The target is phosphatidylserine decarboxylase from a Planctomycetota bacterium, possibly a single domain of it: MGRLARARIPRRLRPSLWTFVAKRLGIDAATVPGYLSDYPDFLTLFTRPLLPDSRPLPESSCWLSPADGRLVAHSTVTAEGSWVIKGTPYSTAELLPDGELNGLLGYQALQIYLSPKDYHRFHAPCDLQILSAVVEPGDLQPVDPSLTRRSMRVLVTNRRILLHCRNSDGTPFALLYVGALNVGGMSFPFDTTLGQGPWVRTSRTYDPPHLLAAGEEMGRFEFGSTVVVFAPPELRSLTELDGQTLARTPLLANPQGPETTPDTSSA

The starting binder is a 116-residue nanobody (VHH): QLQLVESGGGLVQAGGSMRLSCAASGSSITYTMGWHRQAPGKQRELVAAIARKLVTADDSVKGRFTISRDNTKNTVYLQMNSLKVEDTAVYYCARRDFYDPTPYYWGQGTQVTVSS

Here is the predicted structure of the unmutated complex.
Amino acid sequence: MGRLARARIPRRLRPSLWTFVAKRLGIDAATVPGYLSDYPDFLTLFTRPLLPDSRPLPESSCWLSPADGRLVAHSTVTAEGSWVIKGTPYSTAELLPDGELNGLLGYQALQIYLSPKDYHRFHAPCDLQILSAVVEPGDLQPVDPSLTRRSMRVLVTNRRILLHCRNSDGTPFALLYVGALNVGGMSFPFDTTLGQGPWVRTSRTYDPPHLLAAGEEMGRFEFGSTVVVFAPPELRSLTELDGQTLARTPLLANPQGPETTPDTSSA
Amino acid sequence: QLQLVESGGGLVQAGGSMRLSCAASGSSITYTMGWHRQAPGKQRELVAAIARKLVTADDSVKGRFTISRDNTKNTVYLQMNSLKVEDTAVYYCARRDFYDPTPYYWGQGTQVTVSS
């Protein structure tokens, strides 16, 4: 399956093949940069860049969405269960063992599903340091919420990579990337060995940490995937459940401060 | 197209100071930028990097080298103080993936030679 994604297509066949593939998947060909003949294989088309200048950074000091997709879950990280999809809770230990999420108890978790038609590169949500990466082996089951059943529990069974980060204020947070369908991995320009296998439980620490500015490309999914943002609880989500979000656009805002004190007026 | 142009290298005596400049054209320098160096017979290594207000530097140069940015000139600087002979290398400006061995964009490099 993954070998077909990397199979080089004769240049003369690419426009017809990619037009057919784009139509079948629902990819808007007008959003694909350059000529279709420039894309030698399916993986290259799937991991296509954005149109130049199509997503300027906002002026506000908010956290940006790391990915295109739909917000399919928004919950609080707890020891027993972190979030619920169709009535199925996930515990922190099931998601990542050995206490990897203990420093994030009480944090909000925003799960963004990237469909096959979506743009599959992901970006830094804020100015950040990447302190460590944890690789959790697992399956490559479909992550499409319409296909997910209680028995499929793909977030805790599929291979995944957790990045432990700090923002410019030194506040810890984390980003979880969950793989899906095929032998394809994830690629991370800051660490070219990360996400390319072997898929065994490993952990690595970066000293000095890797730095990324808000909105910089952080990595790419090679096929349909999910990103989970573990963010400080005081940030306010700007996207409703089941709402669409776009990489490099506002996702989380600072708490509502100038109107009233936060602890006196809200229920 | 992003282009990176280094300047400011040359010959300097040990204990001296030097400032390298990296001018970026095309896109804003709000992305992460860094300085790498390659000594003769050695692998290219990260020296210092900057992402907006965040900075990092290799332990061998901490306290001696300072990375900074001037957004009005779209330029990143490396101020090198207390230079040592072992700082002799070609210094490269690099963008985006500049903390690992394979960043996207490299400048042509500028030679820094520290004499005893």

Numbering runs sequentially along each chain, without an antibody scheme. All structures and changes in binding here are computed, and none is measured at the bench.

The site combines the target's strand residues Leu128 and Leu211 with loops bearing Asp127, Ser168, Pro208, Ala213 and Glu216, so it offers nonpolar surface alongside acidic groups. The nanobody starts out engaging it mainly through CDR2. Binder Ala51 rests on Leu211 and Ala213, while Arg52 lies against Ala213 and Asp127 and forms a salt bridge with the latter. Binder Leu54 sits among Asp127, Leu128, Ser168 and Leu211, and Thr56 meets Pro208 and Leu211. From CDR1, Thr32 hydrogen-bonds to Glu216 and the backbone of Ala213. Each variant is made from, and compared with, the current lead, which is initially this design.

## Variant 1: position 99

With glycine in place of Tyr99 in CDR3, predicted affinity for the target decreases. The tyrosine has no consistent partner on the target, and the variant cannot be placed with confidence, so contacts do not explain the loss. The starting design remains the current lead.

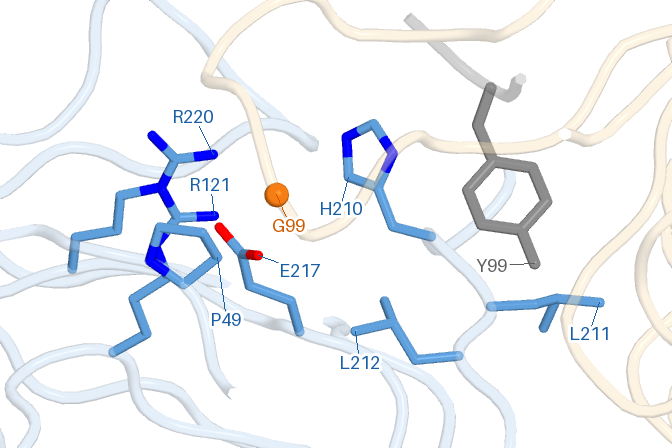
Glycine in place of Tyr99 is overlaid on the earlier pose near target Arg121, Leu212 and Glu217, with the old side chain gray, the new residue orange and target residues blue. Each close-up shows one of several predicted models, with close polar atoms joined by dashes; the text follows the consensus of the predictions, so the two can differ.

## Variant 2: positions 49 and 100

Should leucine in place of Ala49 and glutamate in place of Asp100 be adopted, the target is expected to be held far more weakly. Ala49 in CDR2 only grazes target Leu211, and Asp100 in CDR3 makes no lasting contact. Both swaps lengthen a side chain, but no reliable pose emerges to show whether either causes crowding. Neither is kept.

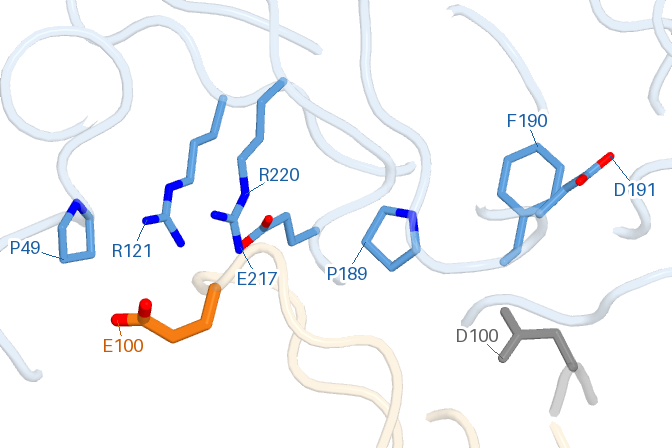
Glutamate in place of Asp100 is overlaid on the earlier pose near target Arg121, Asp191 and Glu217.

## Variant 3: positions 50 and 100

Leucine in place of Ile50, with asparagine in place of Asp100: a large predicted impairment. Ile50 in CDR2 just brushes target Leu211, and leucine moves its branch point. Asparagine removes a charge from a CDR3 position with no steady partner. The variant's placement is uncertain, and the sparse contacts leave the cause open. Both swaps are dropped.

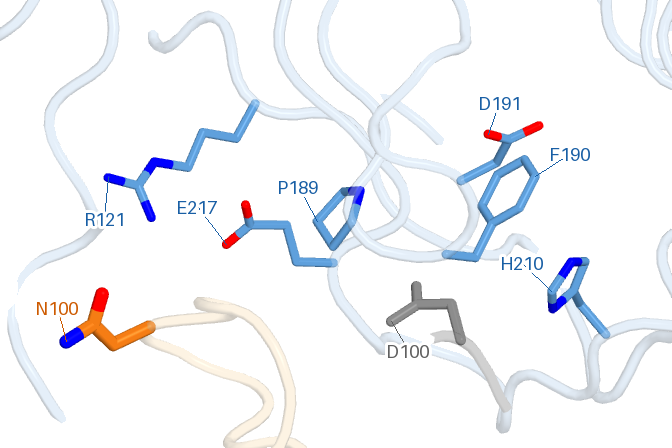
Asparagine in place of Asp100 is overlaid on the earlier pose near target Arg121, Pro189 and Glu217.

## Variant 4: positions 30 and 51

With glutamate in place of Thr30 and leucine in place of Ala51, predicted affinity increases. Position 30 in CDR1 has no regular contact before or after. In CDR2, Leu51 keeps alanine's contacts with target Leu211 and Ala213 and also reaches Asp127 and Leu212.

Nearby, binder Ala49 settles on Leu211, and Lys53 gains a salt bridge to target Asp169. Against that, binder Asp58 approaches the like-charged Asp207, Thr32 loses its hydrogen bond to Glu216, and Arg52 stops packing against Asp127 while keeping the salt bridge. Fuller coverage of the nonpolar patch by leucine is a plausible reason for the gain, though the swaps are not tested separately. Both go into the current lead.

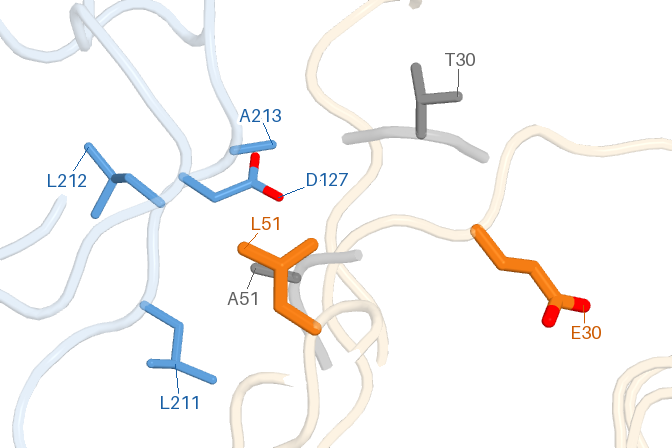
Leucine in place of Ala51 and glutamate in place of Thr30 are shown with target Asp127, Leu211, Leu212 and Ala213.

## Variant 5: positions 31 and 52

Should phenylalanine in place of Tyr31 and threonine in place of Arg52 be adopted, the modelled hold on the target becomes much weaker. Tyr31 in CDR1 has no stable contact, whereas Arg52 pairs with target Asp127. A short, neutral threonine cannot supply that salt bridge. This is the likelier cause, but there are two swaps and no trustworthy pose. The current lead stands.

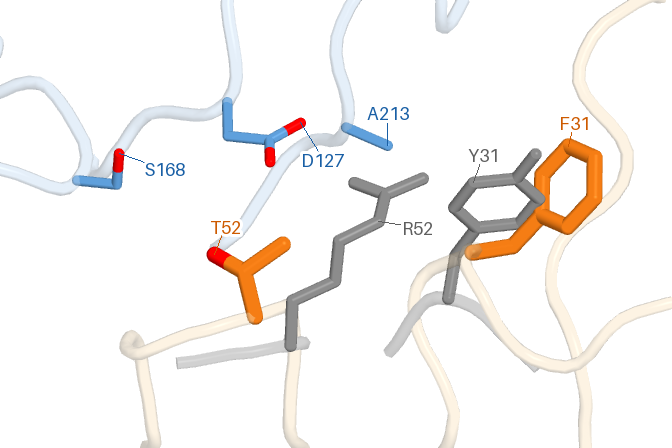
Threonine in place of Arg52 and phenylalanine in place of Tyr31 are shown with target Asp127, Ser168 and Ala213.

## Variant 6: positions 54 and 56

Tyrosine in place of Leu54, with leucine in place of Thr56: a severe impairment in computed binding. In the current lead, Leu54 nestles among target Asp127, Leu128, Gln129, Ser168 and Leu211, and Thr56 lies on Pro209 and Leu211. The variant finds no convincing position on the target. Larger side chains may overfill this closely fitted stretch of CDR2, although neither swap can be blamed individually. Both are discarded.

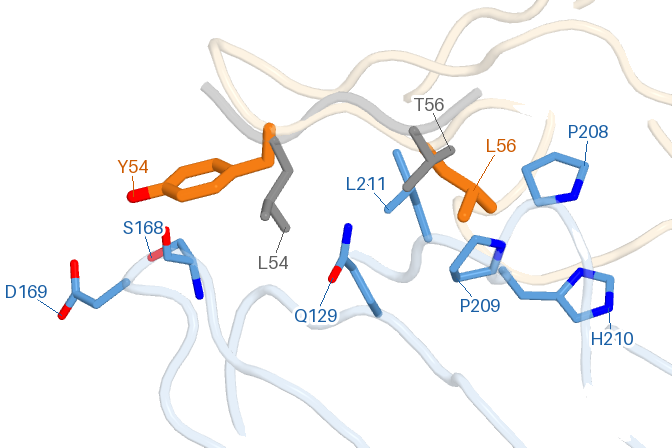
Tyrosine in place of Leu54 and leucine in place of Thr56 are overlaid on the earlier pose near target Gln129, Ser168, Pro209 and Leu211.

## Variant 7: positions 51 and 57

With alanine in place of Leu51 and leucine in place of Ala57, affinity is predicted to fall sharply. Ala51 retains target Ala213 but gives up Asp127, Leu211 and Leu212. Ala57 skims target Asp207 and Pro208, and the larger leucine merely skims Pro208.

Binder Thr32 regains hydrogen bonds to Ala213 and Glu216, and Asp58 moves clear of Asp207, but Lys53 loses both target Ser168 and Asp169. Several changes from variant 4 are thus reversed, which suggests that Leu51 helps seat CDR2, though Leu57 may share the blame. The current lead is unchanged.

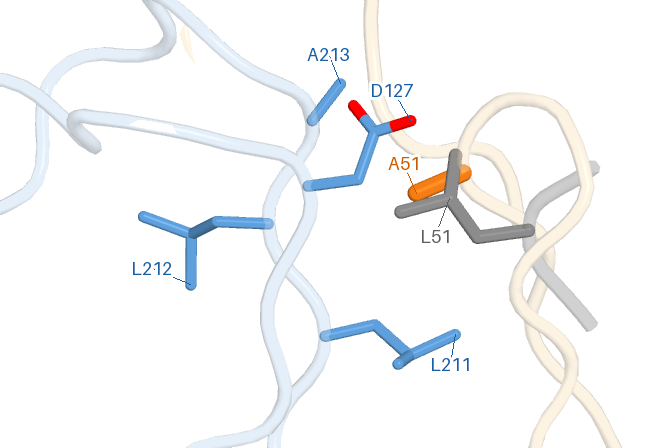
Alanine in place of Leu51 is shown with target Asp127, Leu211, Leu212 and Ala213.

## Variant 8: position 98

Should serine in place of Phe98 be adopted, the target is expected to be held about as tightly. This CDR3 position trades ring packing against target Ala213 and Glu216 for a backbone-to-backbone hydrogen bond with Glu217. Binder Tyr99 picks up target Arg248 and a hydrogen bond to the backbone of target Arg55, while binder Ala49 loses its packing against Leu211. Gains and losses appear to cancel, and Phe98 stays.

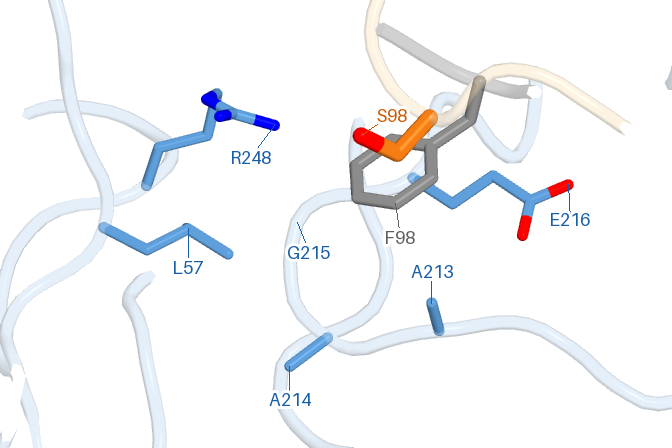
Serine in place of Phe98 is shown with target Ala213, Glu216 and Arg248.

## Variant 9: positions 32 and 55

Valine in place of Thr32, with threonine in place of Val55: a predicted improvement. Each swap roughly preserves shape while changing polarity. In CDR1, Thr32 grazes target Leu211, and valine grazes Glu216 as well. In CDR2, position 55 goes from a faint touch on target Gln129 to a hydrogen bond with it. That bond uses the binder's backbone, so any help from the new hydroxyl is probably indirect.

Binder Tyr99 also gains packing against Arg248, while Ala49, Leu51 and Asp58 lose theirs against target Leu211, Leu212 and Pro208, respectively. The credit cannot be divided, and both swaps enter the current lead.

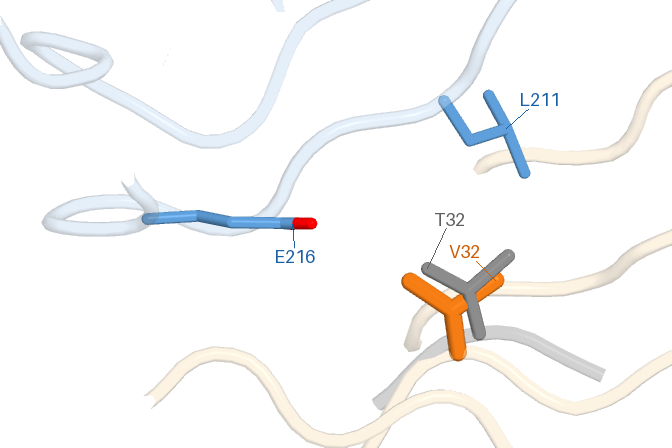
Valine in place of Thr32 is shown with target Leu211 and Glu216.

## Variant 10: position 52

With serine in place of Arg52, predicted affinity drops steeply. The salt bridge to target Asp127 dwindles to a marginal contact. Further off, binder Leu46 and Asp59 lose their packing against Pro208 and Asp207, respectively. Binder Lys62 gains a salt bridge to Asp207 and Asp58 moves away from it, but these do not compensate.

This single swap isolates the arginine. Together with variant 5, it suggests that a long, positive side chain paired with Asp127 anchors the interface. Arg52 is retained.

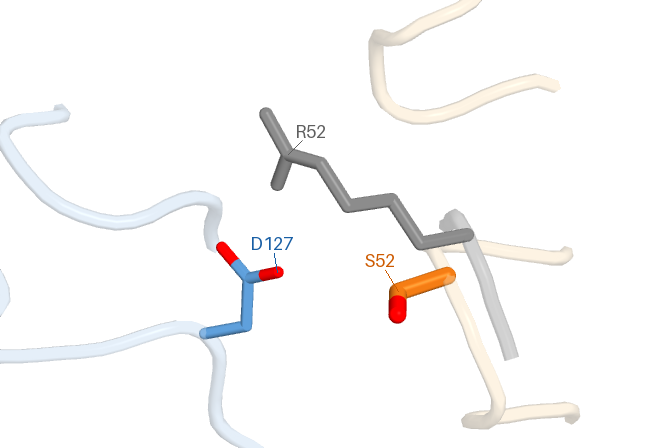
Serine in place of Arg52 is shown with target Asp127.

## Variant 11: position 100

Should glutamate in place of Asp100 be adopted, the modelled grip stays about the same. In the current lead, Asp100 now forms a salt bridge with target Arg121 but also lies near the negative Glu217. Glutamate maintains neither contact, so an attraction and a repulsion may disappear together. The swap is not carried forward.

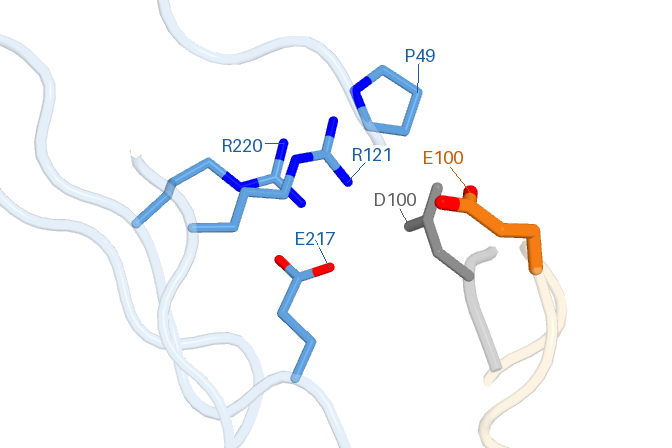
Glutamate in place of Asp100 is shown with target Pro49, Arg121, Glu217 and Arg220.

## Variant 12: positions 49 and 58

Leucine in place of Ala49, with glycine in place of Asp58: a predicted impairment. Leu49 presses against target Leu211, which alanine hardly reaches. Gly58 removes a negative charge beside target Asp207 and only brushes that residue and Pro208. Both changes look helpful, so the contacts do not account for the result. Glycine may loosen CDR2, or leucine may fit poorly, as is also possible in variant 2. Neither is kept.

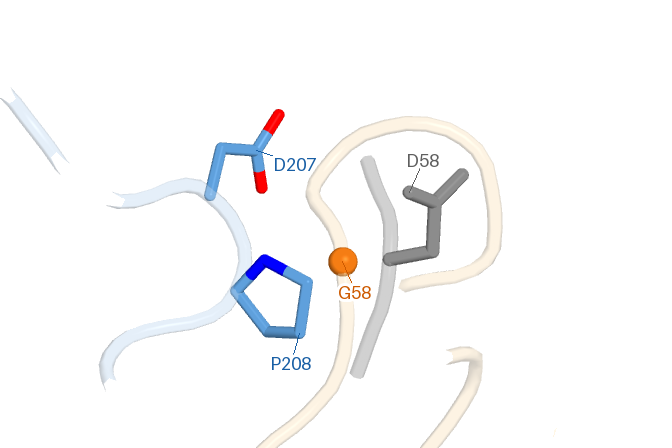
Glycine in place of Asp58 is shown with target Asp207 and Pro208.

## Variant 13: position 57

With arginine in place of Ala57, affinity is predicted to stay about level. Both side chains make only glancing contact with target Asp207 and Pro208. Arginine could in principle pair with the aspartate, but no salt bridge appears, so a nearby opposite charge seems insufficient by itself. The current lead keeps Ala57.

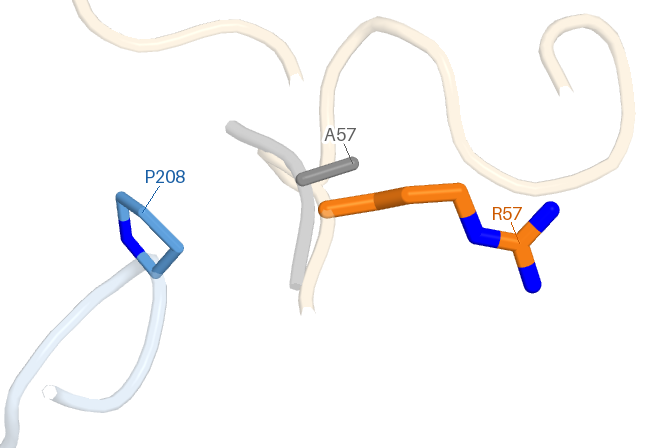
Arginine in place of Ala57 is shown with target Pro208.

## Variant 14: position 99

Should glycine in place of Tyr99 be adopted in the current lead, the target is predicted to be held far more tightly. The tyrosine's packing against target Arg248 gives way to a hydrogen bond from the glycine backbone to Glu216. Binder Phe98 gains contact with Gly215 and Pro101 with Pro189, while Leu54 loses target Ser168.

Glycine's small size and backbone freedom may let CDR3 lie closer to the target. The same swap lowers predicted affinity in variant 1, so its benefit depends on some or all of the swaps adopted since, perhaps through how they seat the nanobody. This variant becomes the current lead.

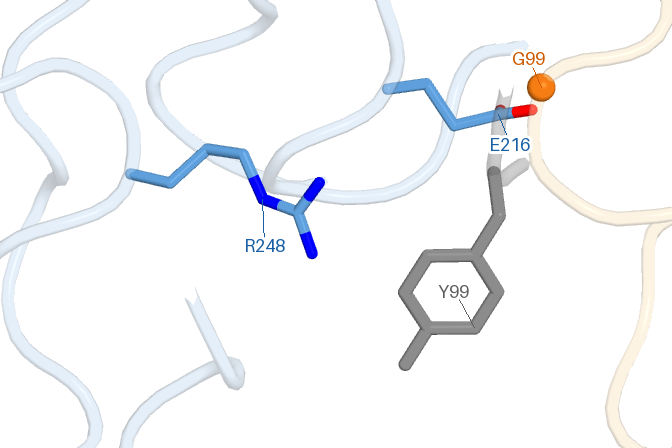
Glycine in place of Tyr99 is shown with target Glu216 and Arg248.

## Variant 15: positions 52 and 98

Serine in place of both Arg52 and Phe98: a large predicted impairment. Ser52 forfeits the salt bridge and only skims target Asp127 and Ser168. Phe98 covers target Leu57, Ala213, Gly215 and Glu216, whereas serine keeps just Glu216 and adds a hydrogen bond to the backbone of Glu217.

Binder Leu51 gains Leu212, and Leu54 gains Asn167 and Ser168, but Leu46, Lys53 and Thr56 lose target Pro208, Ser168 and Gln129, respectively. Given variant 10, losing the arginine could explain the fall alone, so the cost of Ser98 here is unresolved. Neither swap is kept.

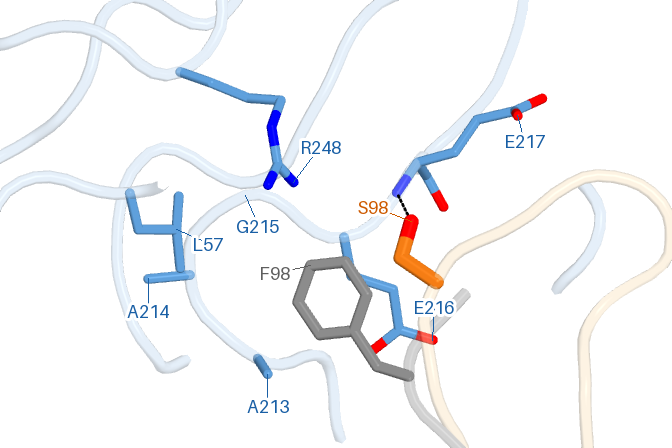
Serine in place of Phe98 is shown with target Leu57, Ala213, Gly215, Glu216 and Glu217.

## The resulting design

Variant 14 is the best overall, with far better predicted binding than the start. It carries Glu30, Val32, Leu51, Thr55 and Gly99.

Its sequence is: QLQLVESGGGLVQAGGSMRLSCAASGSSIEYVMGWHRQAPGKQRELVAAILRKLTTADDSVKGRFTISRDNTKNTVYLQMNSLKVEDTAVYYCARRDFGDPTPYYWGQGTQVTVSS

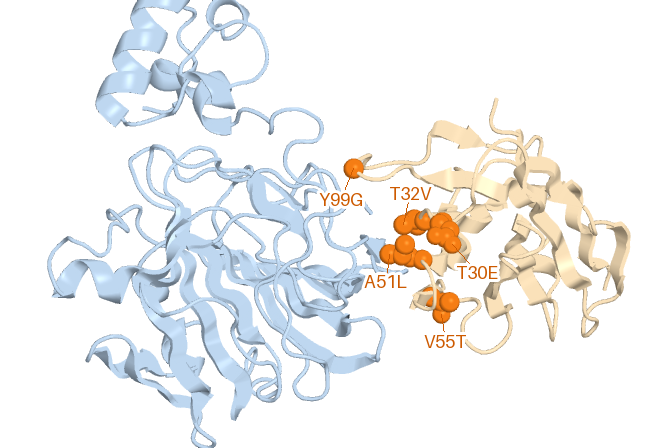
The whole final complex shows the target in pale blue and the binder in pale orange, with side chains that differ from the start as orange spheres.

## What this target wants

The predictions favor a CDR2 that combines positive charge with closely fitted aliphatic side chains. Binder Arg52, paired with target Asp127, has the most direct support. Lys53 forms a similar pair with Asp169, though it is never varied. Binder Leu51, Leu54 and Thr56 cover the surface around target Leu128, Leu211 and Ala213. Val32 rests on Leu211 and the Thr55 backbone bonds to Gln129, but these two swaps are supported only as a pair. Glu30 has no demonstrated role of its own.

With those residues present, the predictions favor glycine at binder position 99, whose backbone bonds to target Glu216. Around it, binder Arg96 forms a salt bridge with Glu216 and a hydrogen bond to the Leu211 backbone, and Pro101 meets Pro189. Phe98 covers the loop around target Gly215, although serine is tolerated there in an earlier lead. Framework residues Leu46 and Asp59 add contacts at target Pro208 and Asp207.

The predictions disfavor short, neutral residues at binder position 52, enlarging positions 54 and 56 together, and shrinking 51 while enlarging 57. Both variants with Leu49 also fare worse, each alongside another swap. Neither variant that alters charge near target Asp207 brings a predicted gain, so the charge pairing to protect first is the one with Asp127.